Side-chain changes in a minibinder against a small secreted protein

The target is a small secreted protein from leotiomyceta.

Target sequence: MHFSLSSSTALAASALLATAVNAAHIKVNYYSDGGCSNYMKSIYPSTDWTCYDYSWTGQNSVGIAECTFPNGVCYCDFYTHGSCSGASIGKSLSYGGSDPGWCASNWGHGFESMRCGVIHDP

Starting binder sequence: DRIEELAEEVVRLAARSRSPLARRIGNVARAVLEMARSGAMNDDVAVSVLEDFRDKVRAELAKQ

The predicted pose of the binder on its target:
């Protein structure tokens, strides 16, 4: 009785299973406009404050789209310099579930890096 | 000092709410204070986060 696995979870397993249904994650959406309206792409960053250096461009705004940690609040910082250096120029906070995170806009230098973490209940 | 005052206010407001979201926010507010004190979150960010927590809890209370 494994056919349903091959039809849905197997396909997700091969490409996107880093986002498996039961795994908690942060999904971050990028937008080509400055107001988080014209969707461009998503990433699923690490959630341990590890810095992610973008290898692509075109983003003008960004925000957390999903925060599936049942006992936490998701938070991301966005930077104009690589390796999460310099001052943060934007941030996004999400309370979880369908609650969208703050929209952060970029004004002329694209985002170069970002990092995310979860603020857990003590 | 500002961060501690905000965290305490969020906790007090959250305690008045029956909303599971507001109650979680109250619990997390203490974690934000701890992160700011340890340097894991800078002070400006912690203030911004706690102000949003306060606003969110107030919105949940208004639904009661």
């Amino acid at each position: 009785m494994h056919f349903s696995l091959s039809s849905s979870t197997a396909l997700a397993a091969s490409a996107l299973l880093a986002t498996a249904v039961n795994a908690a994650h942060i999904k971050v959406n990028y937008y080509s406009d400055g107001g988080c309206s014209n969707y461009m792409k998503s990433i699923y960053p690490s959630t341990d404050w590890t810095c992610y250096d973008y290898s692509w461009t075109g983003q003008n705004s960004v925000g957390i789209a999903e925060c599936t940690f049942p006992n936490g609040v998701c938070y991301c910082d966005f930077y104009t310099h690589g390796s999460c250096s310099g001052a943060s120029i934007g941030k996004s906070l999400s309370y979880g579930g369908s609650d969208p995170g703050w929209c952060a806009s970029n004004w002329g230098h694209g985002f170069e890096s970002m990092r995310c973490g979860v603020i857990h209940d003590p | 000092d500002r961060i501690e005052e905000l965290a305490e206010e969020v906790v007090r407001l959250a305690a008045r709410s029956r909303s599971p979201l507001a109650r979680r926010i109250g619990n997390v507010a203490r974690a934000v204070l701890e992160m700011a004190r340890s340097g894991a979150m800078n002070d400006d960010v912690a203030v911004s986060v706690l102000e949003d927590f306060r606003d969110k809890v107030r919105a949940e209370l208004a639904k009661q």

All structures and binding effects described here are computed predictions, not measurements.

The first step is V32Y, with which the binder is predicted to hold the target less tightly. V32, on binder helix 2, rests against target I119. With tyrosine there is no reliable model of the complex, so crowding by the larger ring is only a guess. The starting design remains the incumbent, the best design so far and the one on which the next change is made.

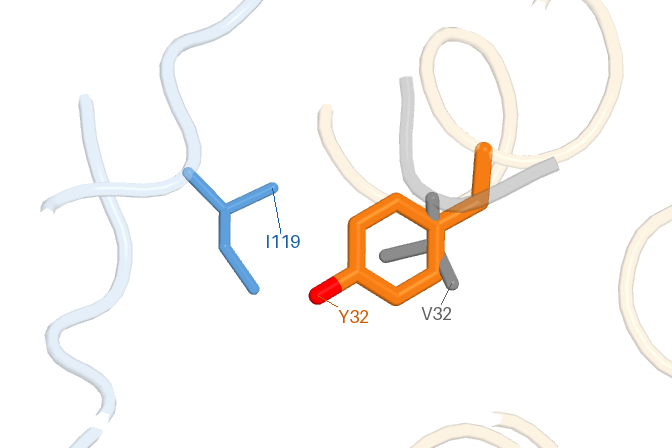
V32Y on the earlier design's pose, with the old side chain in gray, the new one in orange and target I119 in blue. In every panel, a dashed line is a polar contact in that particular model; the discussion ignores those that don't recur across predictions.

F53Y likely leaves the binder looser than the incumbent and is dropped. F53, on binder helix 3, lies against target V73, L93 and Y95. Tyrosine adds only a hydroxyl, but burying a polar group on such a hydrophobic patch can be costly. The variant cannot be placed with confidence, so this remains an inference.

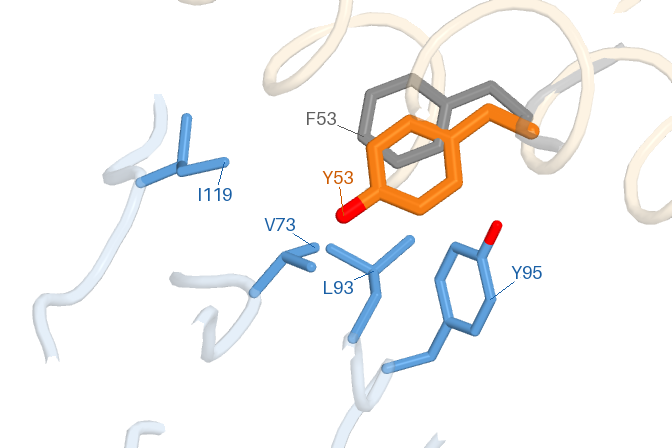
F53Y on the earlier pose, beside target V73, L93, Y95 and I119.

In silico, A31V should raise affinity greatly. On binder helix 2, alanine touches only target P122, whereas valine reaches I119 as well, and its two extra methyl groups plausibly fill a gap. Nearby, binder N27 meets target P122, and binder R24 gains a salt bridge to target D121 while losing a hydrogen bond to the backbone of P70. This variant becomes the incumbent.

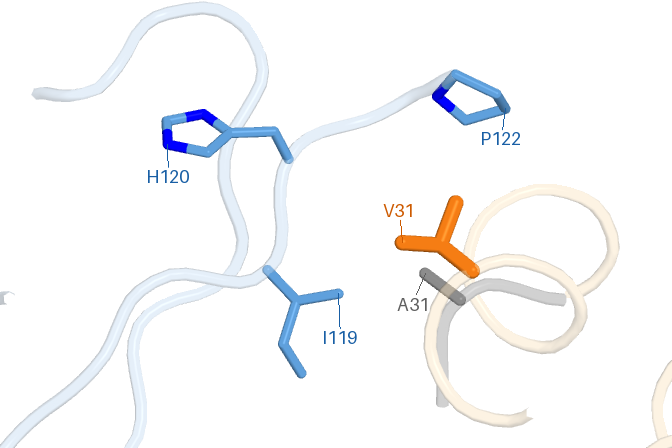
A31V beside target I119, H120 and P122.

Together, R24E and N42M are predicted to be highly detrimental to binding, and neither is kept. R24, on binder helix 2, hydrogen-bonds to the backbone of target G72 and Y95 and pairs with D121, while N42, in a binder loop, only grazes target W49 and R115. No dependable pose emerges. Placing a negative charge near target D121 is the likelier problem, though this step cannot separate the two changes.

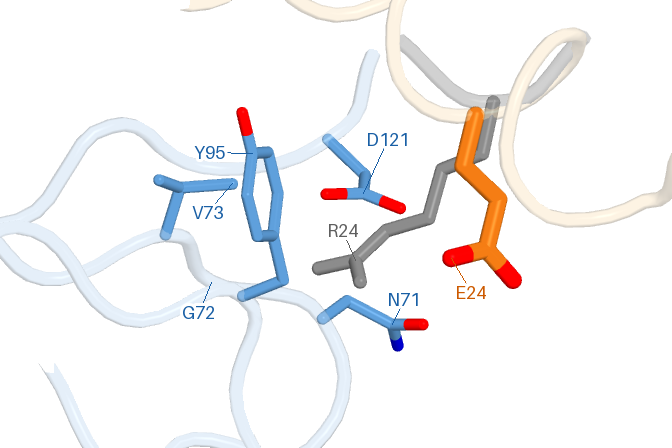
R24E on the earlier pose, near target G72, Y95 and D121.

Under F53W, modelled binding is much worse, so the incumbent stands. Phenylalanine fits against target V73, L93 and Y95, and the tryptophan variant finds no convincing placement. Its double ring may be the wrong size or shape for that patch, despite being aromatic.

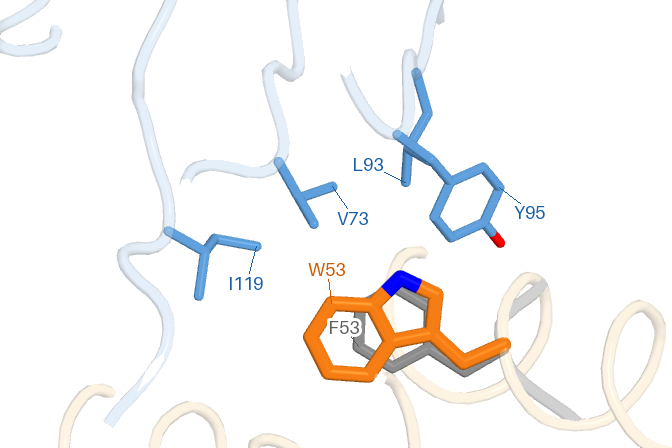
F53W on the earlier pose, beside target V73, L93, Y95 and I119.

Given R2P and V31S, the binder is expected to bind far more weakly, and the pair is discarded. Position 2, on binder helix 1, makes no lasting target contact with either residue, although proline could affect the helix. Serine at 31 trades valine's packing against target I119 and P122 for a hydrogen bond to the backbone of H120. That bond may be poor compensation for lost hydrophobic contact, since serine must give up water to form it.

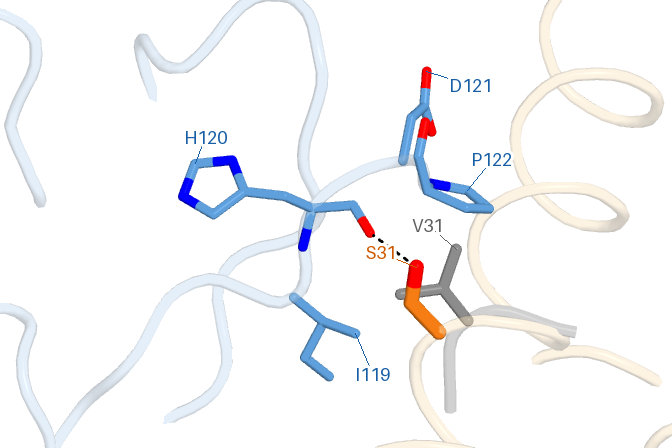
V31S beside target I119, H120, D121 and P122.

With N42P and K56P, the binder is predicted to bind less tightly, and the incumbent is unchanged. In the binder loop, P42 settles against target W49, and nearby binder D44 gains a salt bridge to target R115. On helix 3, however, K56 lies along target Y95, which proline hardly reaches. Proline also disrupts helices, so losses at 56 may outweigh any gain in the loop.

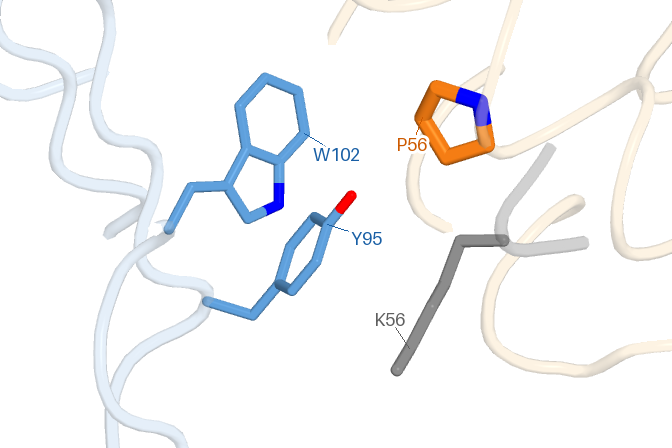
K56P near target Y95 and W102.

Combining V28L and D52A gives a predicted grip tighter than the incumbent's, and both are carried forward. On binder helix 2, leucine touches the same target residues as valine: V73, I119 and D121. On helix 3, alanine meets target W102 just as aspartate does. Binder M41 gains contact with target W49, but otherwise the contacts explain little. Fuller packing at 28 or the removal of a partly buried charge at 52 could each contribute.

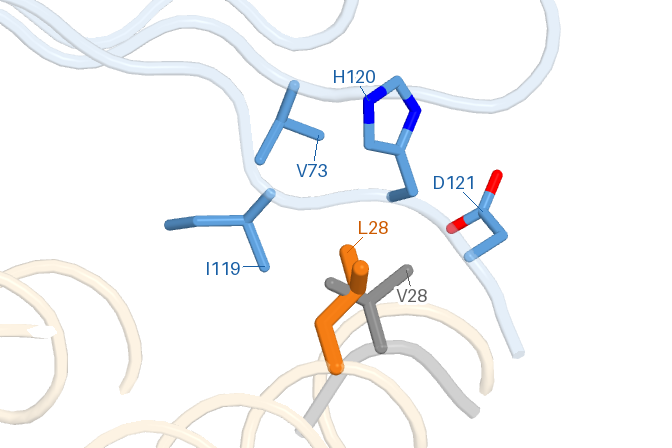
V28L beside target V73, I119, H120 and D121.

By computation, R24L should lower affinity sharply, so arginine stays. Leucine can lean on target Y95, but it cannot supply arginine's hydrogen bonds to the target backbone or its salt bridge to D121. The binder shifts, gaining some contacts while its I25 leaves target Y95 and its L28 leaves target I119. This single change suggests that R24 holds the binder in register.

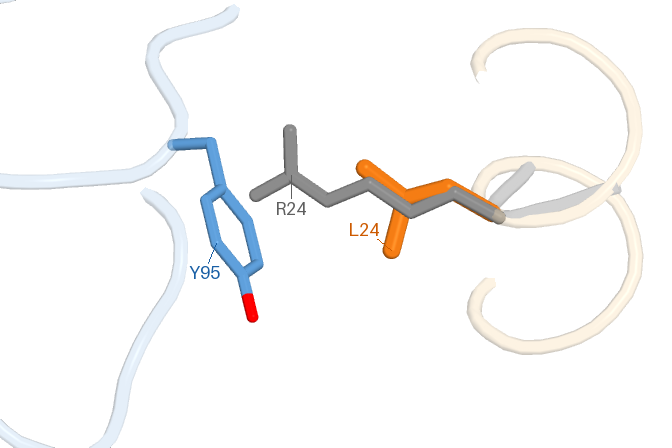
R24L beside target Y95, with the old binder laid onto the new pose.

E51D appears inconsequential for predicted binding and is not adopted. Neither acid at this position on binder helix 3 touches the target consistently, so shortening the side chain while keeping its charge probably disturbs little.

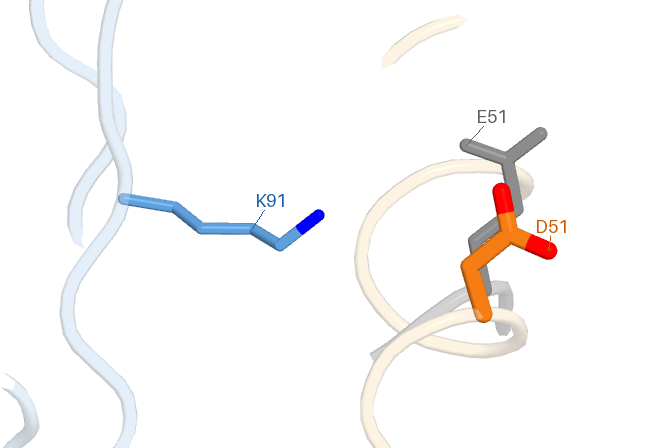
E51D shown with target K91.

Under L21F and N42P, computed binding is better, and the variant becomes the incumbent. On binder helix 2, phenylalanine keeps leucine's contact with target Y95. In the loop, asparagine only brushes target R115, whereas proline packs against both W49 and R115, and the backbone of binder A40 gains a hydrogen bond to target W49. There are possible costs, as binder D44 nears the like-charged target D77 and binder F53 leaves target V73 and L93. Proline may stiffen the loop in a useful shape, which would implicate K56P in the earlier setback, but neither change here is tested alone.

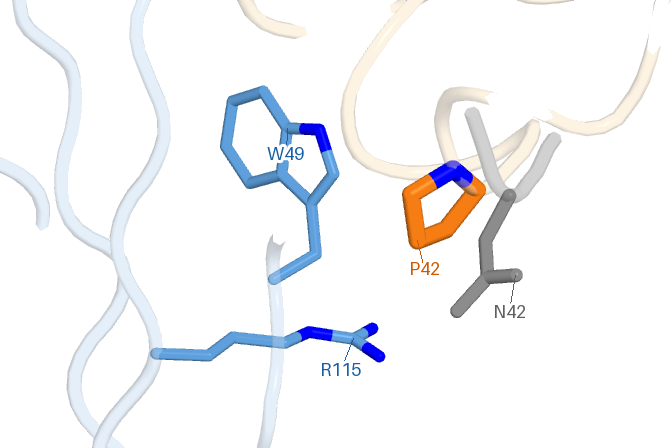
N42P beside target W49 and R115.

If the binder takes P42Q and F53W, it is expected to bind much worse, so both are rejected. Glutamine gives up proline's contacts with target W49 and R115, and the hydrogen bond from binder A40 disappears. Tryptophan sits on target L93 in place of Y95. Both may hurt, as the loop loses contacts and F53W has already fared badly alone.

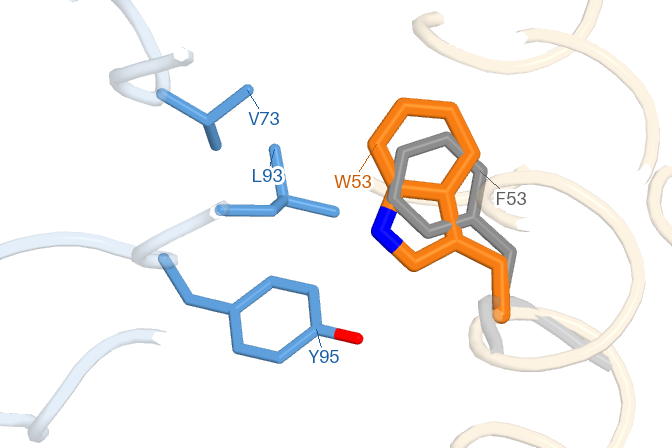
F53W near target V73, L93 and Y95, with the old binder laid onto the new pose.

With A40I and F53R, predicted binding is far weaker, and the incumbent holds. Binder A40 bonds through its backbone to target W49, and binder F53 rests on target Y95, but the variant yields no trustworthy pose for comparison. A branched side chain might strain the loop, and arginine would bring a charge to a largely hydrophobic patch.

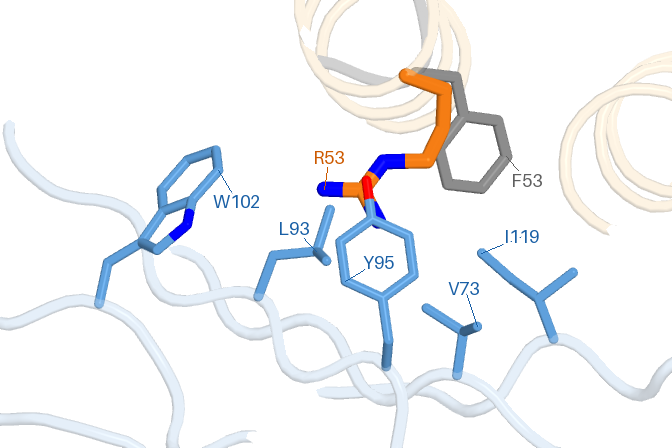
F53R on the earlier pose, near target V73, L93, Y95 and W102.

I25V with V31L is modelled as much looser than the incumbent and is set aside. Both lie on binder helix 2. The shorter residue at 25 nearly loses target Y95, while the longer one at 31 keeps target I119 but exchanges P122 for D121. Binder R24 loses both hydrogen bonds to the target backbone, suggesting that even conservative changes can dislodge a neighbouring anchor.

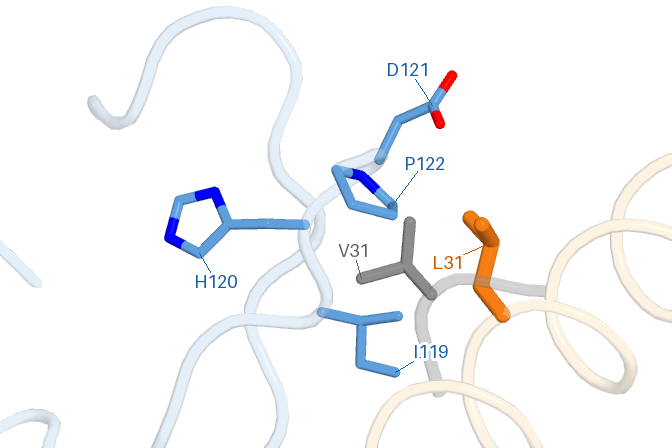
V31L beside target I119, H120, D121 and P122.

In silico, L28M with V31L should reduce affinity greatly, and neither is retained. Methionine touches target V73 and I119, where L28 touches I119 and D121. Leucine at 31 loses target P122 and merely skims I119 and H120. Two poor results with V31L hint that leucine overfills the space that suits valine, although each involves a second change.

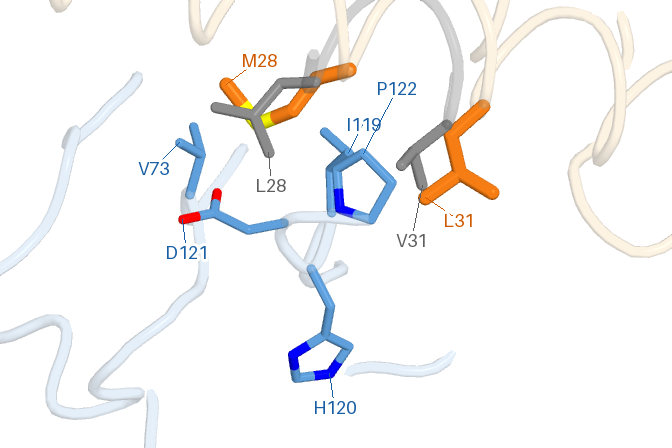
L28M and V31L near target V73, I119, H120, D121 and P122.

The pair N27R and L28E appears strongly detrimental to modelled binding and is dropped. On binder helix 2, arginine loses asparagine's contact with target P122 and finds no steady partner. Glutamate leaves target I119 and D121 for V73, perhaps repelled by the aspartate. Once again, binder R24 loses its hydrogen bonds to the target backbone.

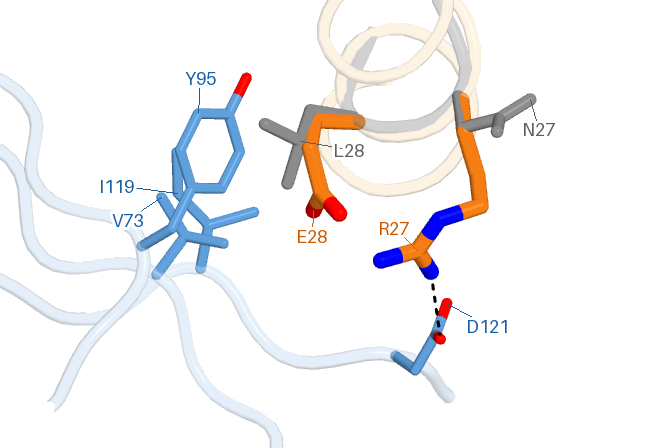
L28E and N27R near target V73, Y95, I119 and D121, with the old binder laid onto the new pose.

Under L28A, predicted binding is much worse, so leucine remains. Leucine spans target I119 and D121, while alanine scarcely reaches I119. Because this change is made alone, it gives good reason to think that position 28 needs hydrophobic bulk.

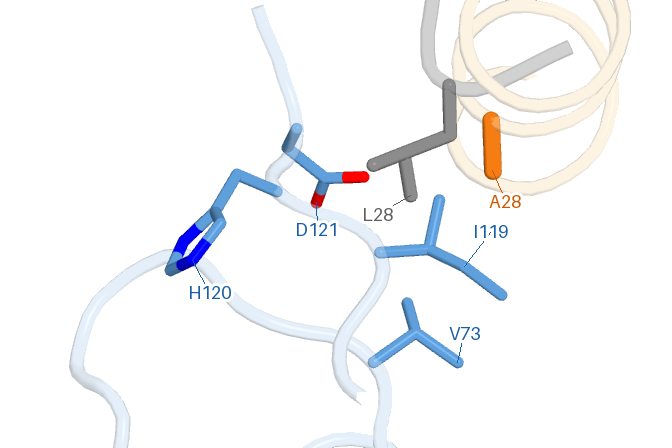
L28A beside target V73, I119, H120 and D121.

Given A52D and K56F, the binder is expected to bind far less well, and the incumbent is kept. Aspartate at 52 leaves target W102 and forms a salt bridge with K91, while phenylalanine at 56 fails to keep lysine's contact with target Y95. Either change could be responsible, but a new salt bridge evidently does not guarantee a better prediction.

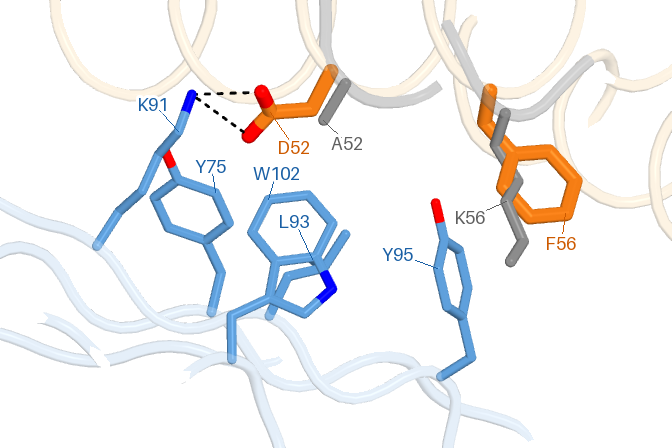
A52D and K56F near target K91, Y95 and W102.

With F53S, the binder is predicted to hold the target much less tightly, and the change is rejected. Phenylalanine rests on target Y95, whereas the small, polar serine makes only glancing contact with L93 and Y95. Binder M35 also loses target I119, and binder A40 loses its bond to target W49. Since tyrosine and tryptophan fare poorly too, the site seems to need both the size and the nonpolar character of phenylalanine.

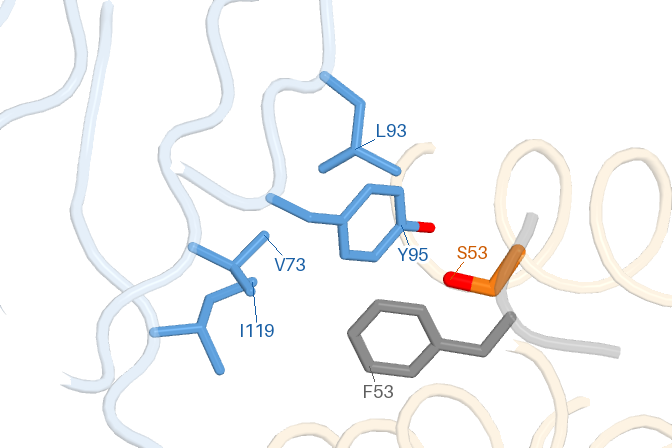
F53S beside target V73, L93, Y95 and I119.

The best design overall carries L21F, V28L, A31V, N42P and D52A. It is predicted to bind far better than the starting design, and its interface is modelled with confidence.

Final binder sequence: DRIEELAEEVVRLAARSRSPFARRIGNLARVVLEMARSGAMPDDVAVSVLEAFRDKVRAELAKQ

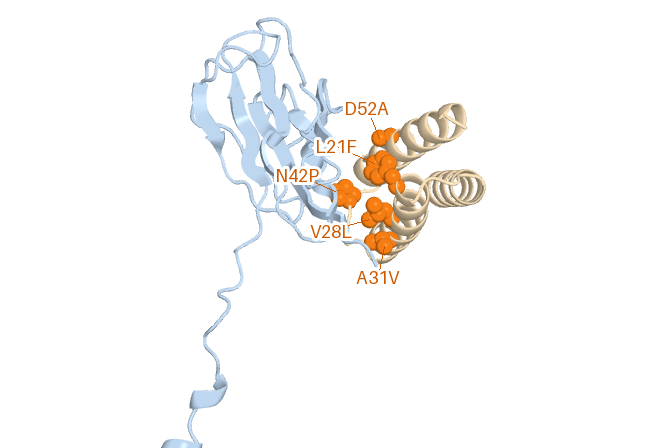
The whole final complex, with the target in pale blue, the binder in pale orange and the side chains that differ from the start as orange spheres.

The predictions favor a binder whose helix 2 covers target I119, D121 and P122 with closely sized hydrophobic side chains: leucine at 28 and valine at 31 and 32, supported by M35. Alanine looks too small at 28 and 31, and tyrosine is disfavored at 32. Methionine or glutamate at 28 and serine or leucine at 31 also look unpromising, though they appear only in paired changes. Binder position 24 calls for arginine, which can bond to the backbone of target G72 and Y95 while pairing with D121.

Around target Y95, the predictions favor binder F21, I25, F53 and K56, with the firmest evidence for phenylalanine at 53. With less certainty, they favor alanine at 52 against target W102 and a loop proline at 42 against target W49 and R115. They argue against proline within helix 3, polar or oversized residues at the closely packed positions, and any change that pulls binder R24 from its partners.